Biochemist: The target is the heme-degrading monooxygenase HmoA from Geodermatophilaceae: MMTVLTTSKLRPGGEAEWDAAMRERFESAQRKPGWVSGQLLTPEDDPLSRVIVGTWNSREDWMAWHDDPAFLEKRTLLERLESAPNVTRWFHVVADARAGG

The starting design is a 94-residue minibinder: MSVAEIVSRLDDEQREALIAAVDEQIEIIKRIIRAAANAPSTSRNDTLVQKGLYASSDLKYMRMALRKKDGRAFEFGYDQYLKSKAQVLELLAQ

In silico complex, binder last:
Amino acid sequence: MMTVLTTSKLRPGGEAEWDAAMRERFESAQRKPGWVSGQLLTPEDDPLSRVIVGTWNSREDWMAWHDDPAFLEKRTLLERLESAPNVTRWFHVVADARAGG
Amino acid sequence: MSVAEIVSRLDDEQREALIAAVDEQIEIIKRIIRAAANAPSTSRNDTLVQKGLYASSDLKYMRMALRKKDGRAFEFGYDQYLKSKAQVLELLAQ
Repeated sequence: MMTVLTTSKLRPGGEAEWDAAMRERFESAQRKPGWVSGQLLTPEDDPLSRVIVGTWNSREDWMAWHDDPAFLEKRTLLERLESAPNVTRWFHVVADARAGG
Repeated sequence: MSVAEIVSRLDDEQREALIAAVDEQIEIIKRIIRAAANAPSTSRNDTLVQKGLYASSDLKYMRMALRKKDGRAFEFGYDQYLKSKAQVLELLAQ
């Protein structure tokens, strides 16, 4: 199980459009094989930053998601609304504890 | 003449030749992705996997556009492919 964490810096005024596009990406990604969970976060002290947290059953599932034709269109839209290159890190999940469900 | 207009005017033989050229590039990118994914996990190698996946996505979009005879879609994917290919080449040169 792998978590991908991406930090994005948004252009001022683009927040609402960027957030909407990322929610659409989450809606599409959750229908793909191997999607586990995702969070879209804003640091409490930086309203122009976003942290995208996506967890997949495997690296291969995350790689296969890039075959979605919608991926390119959303990637291009998101990039136009960003002020700096994204920073991505990949994590092996060593523990996964959640509230009871 | 734009890339979109050129692609829209291709005959069937020219279109199939271009699809075959795109397929060849997809195979090259797949080898780069596989090599980077099998290498030790480093910032450079993991980023190379990501940018290779972007380039592969761009090429597959171009191939879909050719099959649909959609020159505007092809140009869109091609412009993105030029960017993602440059990123892959930069990482390979490190």

Where do they meet?

Structural biologist: Binder helices 3 and 4 lie against a helical stretch of the target that includes Trp62, His66, Leu72 and Arg75, and helix 3 also reaches the strand carrying Thr88 and Trp90. Every structure and binding outcome here is computed rather than measured. Each trial is compared with the baseline, the best design so far.

Biochemist: Is p.Ser8Ala + p.Phe76Leu an upgrade over the starting design?

Structural biologist: Binder Ser8 has no stable contact, while Phe76 rests against target Leu72, Glu73 and Thr76. Yes, it's a predicted upgrade and becomes the baseline. Leu76 only grazes target Thr76 and Arg80, but binder Gln50 gains packing against target Trp62 and Thr88. A smaller side chain may let helix 3 settle, though neither substitution is tested alone.

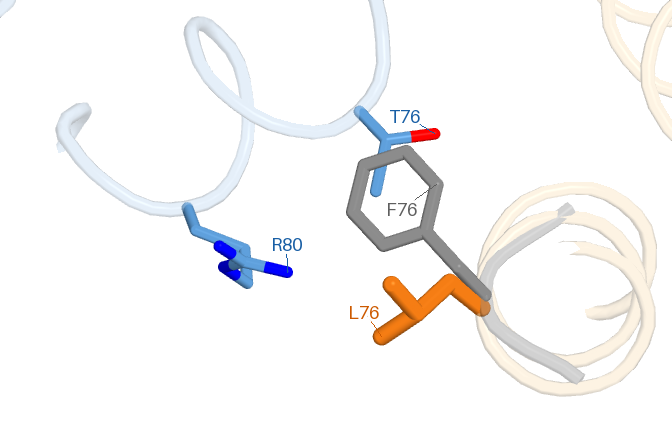
The p.Phe76Leu site near target Thr76 and Arg80, with the old binder overlaid on the new pose, the old side chain gray, the new one orange and target residues blue. The close-ups each come from a single predicted structure, whose polar contacts are dashed; some don't hold up in repeat predictions, and the text doesn't count them.

Biochemist: Is predicted binding enhanced by p.Gln80Tyr?

Structural biologist: Binder Gln80, in helix 4, lies against target Glu79. No, predicted binding is greatly diminished. Tyrosine packs against target Thr76 and hydrogen-bonds to its backbone, while binder Asp58 loses packing with target Arg75. The ring may be too bulky here.

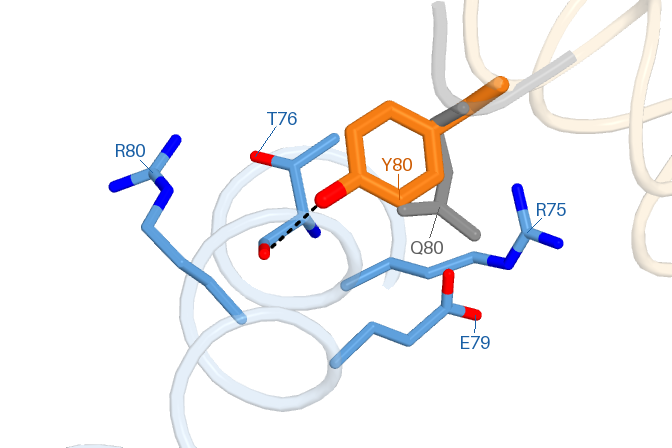
The p.Gln80Tyr site with target Arg75, Thr76, Glu79 and Arg80.

Biochemist: Would swapping the baseline for p.Ser43Glu improve our hit?

Structural biologist: Binder Ser43, in helix 3, makes no lasting contact. No, it's a predicted setback. Glutamate reaches target Val87 and Arg89, binder Asp46 switches its salt bridge from target Arg59 to Arg89, and some packing against target Met63 disappears. These exchanges don't clearly explain the decline.

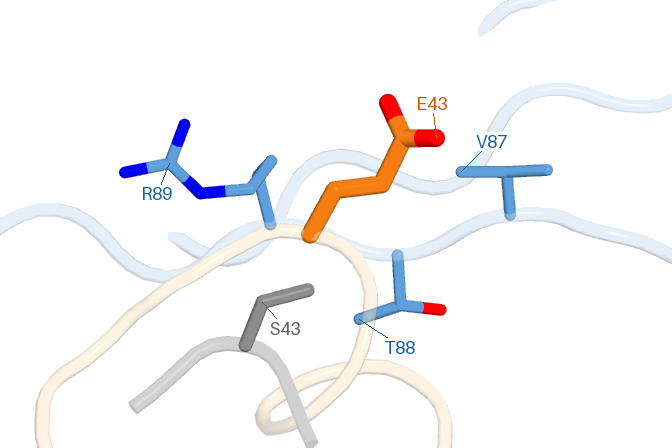
The p.Ser43Glu site with target Val87, Thr88 and Arg89.

Biochemist: What's the computed binding outcome of p.Asp11Asn + p.Val49Thr?

Structural biologist: Binder Asp11 sits in a loop off the interface, and Val49, in helix 3, touches target Trp62 and Met63. A reduction is predicted. The pose moves, and Thr49 keeps only the Trp62 contact. A hydroxyl may suit this hydrophobic patch less than a methyl, though the loop substitution could contribute.

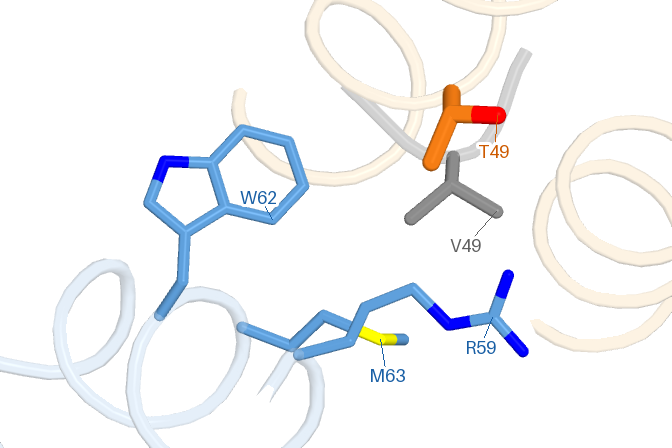
The p.Val49Thr site with target Arg59, Trp62 and Met63.

Biochemist: Does p.Leu10Phe make the binder less effective?

Structural biologist: Binder Leu10 is a loop residue with no regular partner on the target. No, the variant is predicted to be about equally effective, so the baseline stays. Phenylalanine doesn't engage the target either, which probably explains it.

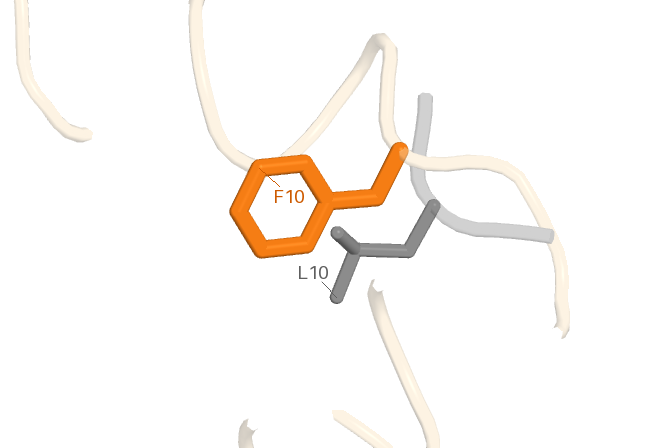
The p.Leu10Phe site, with no target residue near enough to draw.

Biochemist: Is p.Gln50Trp + p.Lys60Arg predicted to bind better or worse than the baseline?

Structural biologist: In helix 3, binder Gln50 nestles against target Trp62, Thr88 and Trp90, hydrogen-bonding to Thr88. Lys60 forms a salt bridge with target Asp67 and touches Leu72. The prediction is far worse, with no reliable pose to inspect. Arginine keeps the charge, so crowding by tryptophan is my suspicion, but the effects aren't separated.

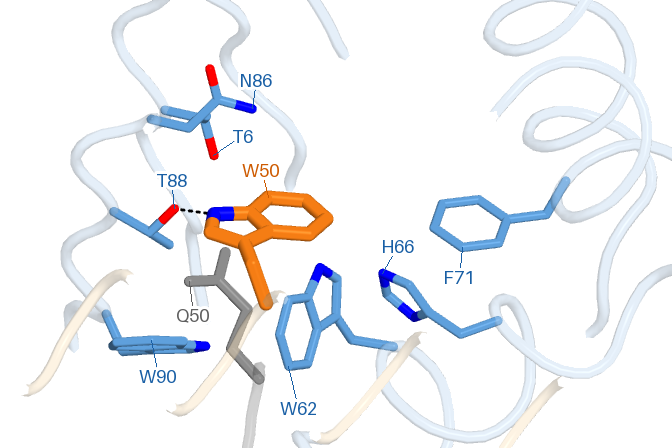
The p.Gln50Trp site with target residues including Trp62, His66, Thr88 and Trp90.

Biochemist: Is p.Leu53Phe + p.Ser84Ala an upgrade?

Structural biologist: Binder Leu53, in helix 3, sits against target Trp62, Met63 and His66, while Ser84, in helix 4, brushes target Arg75. No, it's a large predicted downgrade, and the binder's placement becomes uncertain. A rigid ring may not fit where leucine does, although Ala84 could share the blame.

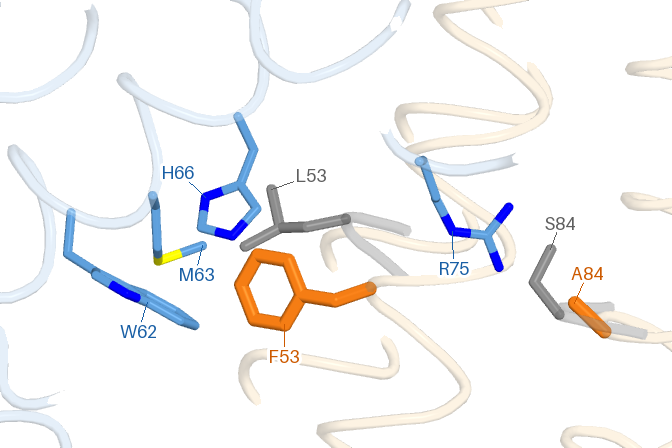
The p.Leu53Phe + p.Ser84Ala sites with target Trp62, Met63, His66 and Arg75.

Biochemist: Is modelled binding enhanced by p.Asp58Asn + p.Leu76Pro?

Structural biologist: Binder Asp58, in helix 3, forms a salt bridge with target Arg75, and Leu76 skims target Thr76 and Arg80. No, computed binding is sharply diminished. The binder repositions without that bridge, leaving Asn58 just reaching target Leu72 and Pro76 just reaching target Thr76. Proline lacks a backbone amide hydrogen and may disrupt helix 4, but its effect isn't isolated.

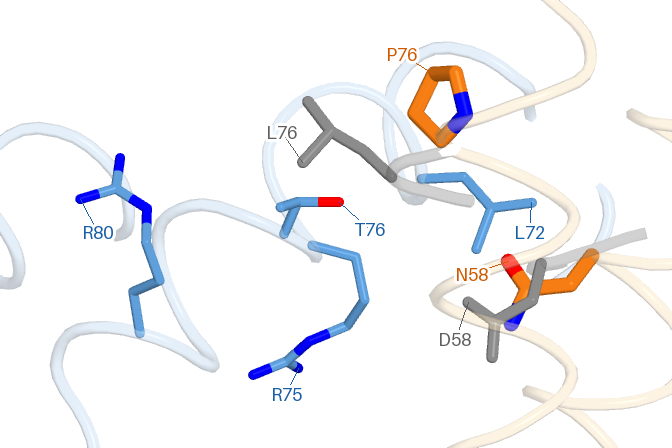
The p.Asp58Asn + p.Leu76Pro sites with target Leu72, Arg75, Thr76 and Arg80.

Biochemist: Would switching to p.Leu53Asn + p.Leu76Lys improve our hit?

Structural biologist: Binder Leu53 covers the target's Trp62, Met63 and His66 patch, while Leu76 lightly meets target Thr76 and Arg80. No, it's a lateral change in the model and isn't kept. In an altered pose, Asn53 hydrogen-bonds to target His66 and the Met63 backbone, and Lys76 grazes target Glu73. Those bonds may offset lost hydrophobic packing.

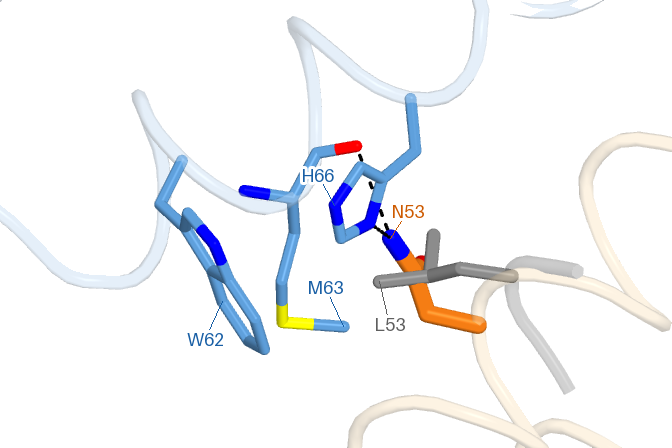
The p.Leu53Asn site with target Trp62, Met63 and His66.

Biochemist: What's the outcome of p.Leu53Met + p.Asp58Asn?

Structural biologist: Binder Leu53 occupies that same patch, and Asp58 pairs with target Arg75. A large reduction in binding is predicted. No dependable pose emerges, so contacts can't explain it or tell us which substitution matters.

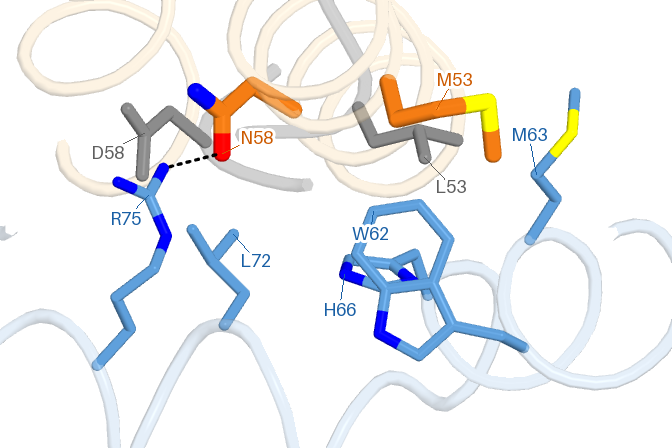
The p.Leu53Met + p.Asp58Asn sites with target Trp62, Met63, His66, Leu72 and Arg75.

Biochemist: Does p.Leu53His + p.Leu76Val make the binder less effective?

Structural biologist: Again, binder Leu53 meets target Trp62, Met63 and His66, and Leu76 brushes target Thr76 and Arg80. Yes, it's predicted to be far less effective. His53 keeps the same neighbours, but the pose changes and Val76 has no stable contact. A polar ring may fit the patch poorly, though either substitution could be responsible.

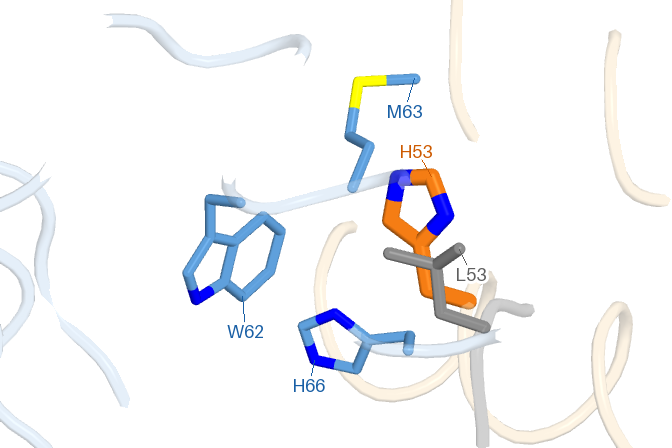
The p.Leu53His site with target Trp62, Met63 and His66.

Biochemist: Would p.Asp58Ala be expected to bind better or worse?

Structural biologist: Binder Asp58 both packs against target Arg75 and pairs with its charge. The variant is predicted to bind better and becomes the baseline. Alanine only skims target Leu72, and the binder resettles: its Asp46 trades target Arg59 for Arg89, and its Ala37 backbone hydrogen-bonds to Arg59. The old bridge may have held a less favorable pose, or failed to repay the cost of stripping water from aspartate.

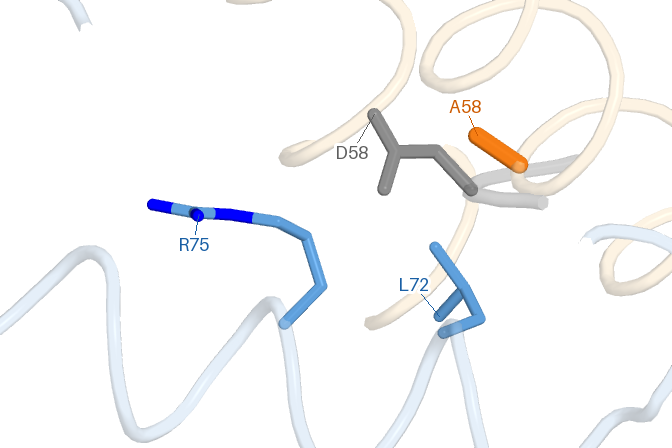
The p.Asp58Ala site with target Leu72 and Arg75.

Biochemist: Is p.Asp46Glu + p.Thr47Asn an upgrade?

Structural biologist: Early in helix 3, binder Asp46 forms a salt bridge with target Arg89 and hydrogen-bonds to Trp90, while Thr47 bonds to the target's Thr88 backbone. Yes, it's a predicted upgrade, and both carry forward. Glu46 loses the bridge but keeps its packing and the Trp90 backbone bond. Asn47 retains the Thr88 bond and adds packing there. Together they may fit the strand more closely.

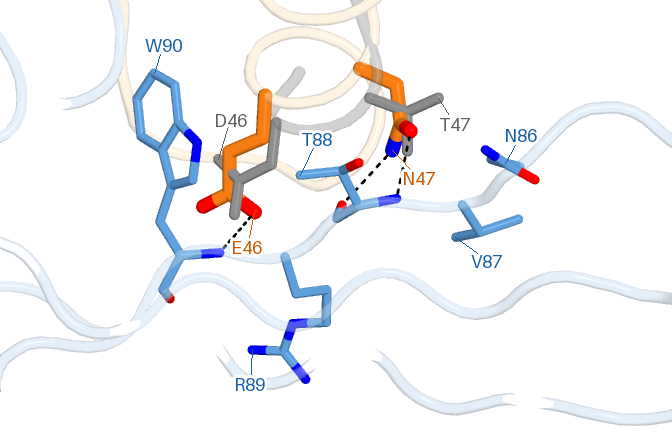
The p.Asp46Glu + p.Thr47Asn sites with target Asn86 through Trp90.

Biochemist: Is predicted binding enhanced by p.Ala58Asp in this background?

Structural biologist: Binder Ala58 scarcely reaches target Leu72. No, modelled binding is greatly diminished. Aspartate restores the bridge to target Arg75, but binder Tyr54 loses its hydrogen bond to that arginine, and binder Gln50 loses its bond to target His66. The acid seems to compete with a more useful network.

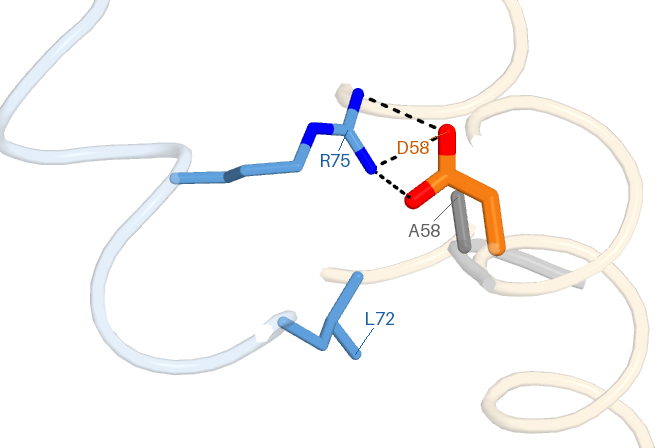
The p.Ala58Asp site with target Leu72 and Arg75.

Biochemist: Would moving to p.Glu46His improve our hit?

Structural biologist: Binder Glu46 lies along target Arg89 and Trp90, bonding to the latter's backbone. No, the predicted change is lateral, so glutamate stays. Histidine preserves both the Trp90 bond and packing, suggesting these matter more than negative charge.

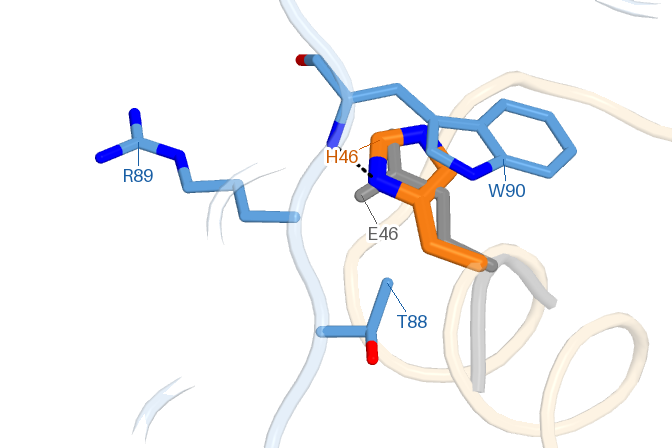
The p.Glu46His site with target Thr88, Arg89 and Trp90.

Biochemist: What's the computed binding outcome of p.Tyr61Met + p.Gln80Lys?

Structural biologist: Binder Tyr61, in helix 3, spans target Pro69, Leu72 and Glu73, hydrogen-bonding to Glu73. Binder Gln80 now touches Leu72 too. A large reduction is predicted. Met61 retains only Leu72, while Lys80 forms a salt bridge with target Glu79. Losing the ring's broad coverage may be costly, though lysine could also hurt.

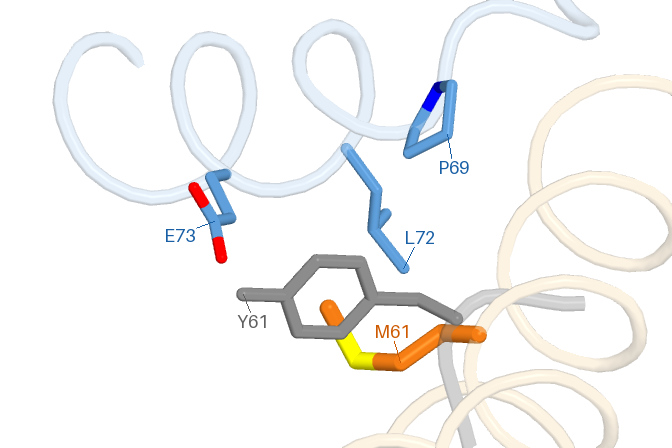
The p.Tyr61Met site with target Pro69, Leu72 and Glu73.

Biochemist: Does p.Ile28Val make the binder less effective?

Structural biologist: Binder Ile28, in helix 2, has no persistent target contact. No, expected binding is about equal, and the baseline stands. Valine also stays off the interface, so the trim probably matters little.

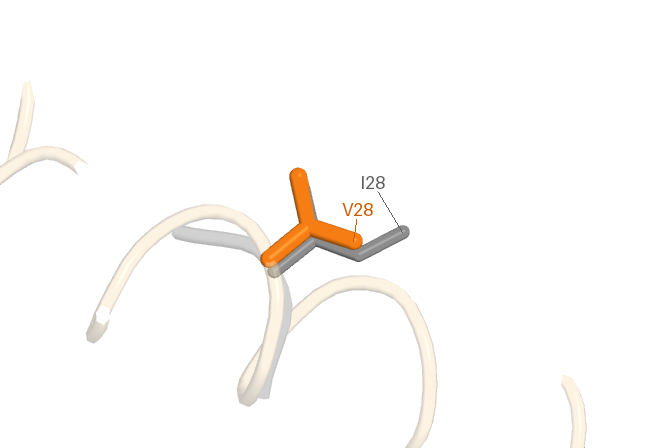
The p.Ile28Val site, with no target residue within drawing range.

Biochemist: Is p.Gln50Ile + p.Gln87Leu predicted to bind better or worse?

Structural biologist: Binder Gln50 contacts target Trp62 and Thr88 and hydrogen-bonds to His66, while Gln87, in helix 4, grazes target Pro85. The prediction is far worse. Leu87 packs against that proline, and Ile50 keeps the packing but cannot make the hydrogen bond. Binder Tyr54 also loses its bonds to target Arg75 and Asn86. Losing this polar network is a plausible cause, though the substitutions aren't separated.

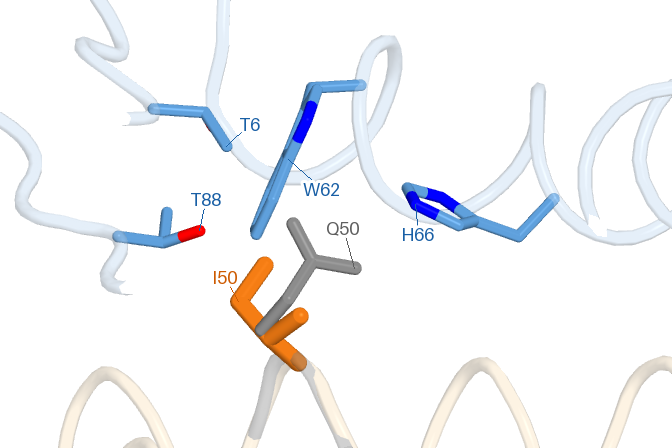
The p.Gln50Ile site with target Thr6, Trp62, His66 and Thr88.

Biochemist: Which design is best overall?

Structural biologist: The one carrying p.Ser8Ala + p.Asp46Glu + p.Thr47Asn + p.Asp58Ala + p.Phe76Leu, with a confidently modelled interface and far better predicted binding than the start: MSVAEIVARLDDEQREALIAAVDEQIEIIKRIIRAAANAPSTSRNENLVQKGLYASSALKYMRMALRKKDGRAFELGYDQYLKSKAQVLELLAQ

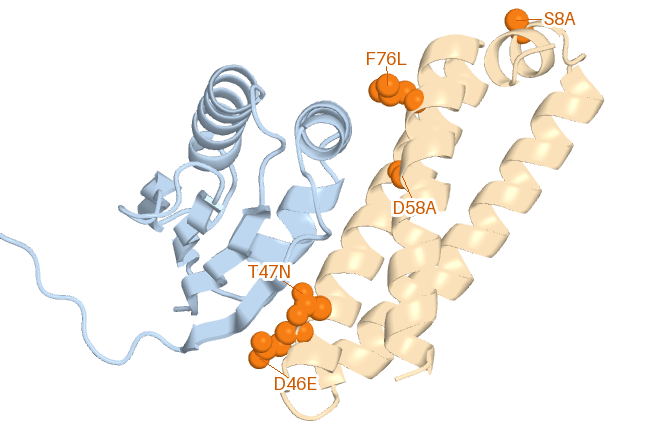
The whole final complex, with the target pale blue, the binder pale orange and side chains that differ from the start as orange spheres.

Biochemist: So what does this target want from a binder?

Structural biologist: The predictions favor an interface carried by helix 3. Binder positions 46 and 47 suit residues that pack along the target strand and hydrogen-bond to its backbone: glutamate or histidine at 46, asparagine at 47. Aliphatic Val49 and Leu53 cover the patch around target Trp62, while Gln50 and Tyr54 supply hydrogen bonds to target His66, Arg75 and Asn86. Small, uncharged alanine is favored at 58. Further along, binder Lys60 pairs with target Asp67, and aromatic Tyr61 covers target Pro69, Leu72 and Glu73, with binder Leu76 and Gln80 contributing from helix 4.

The predictions argue most directly against aspartate at binder position 58, despite its salt bridge, along with tyrosine at 80 and glutamate at 43. Paired substitutions caution more tentatively against rings or methionine at 53, threonine at 49, proline at 76, and replacing Gln50 or Tyr61.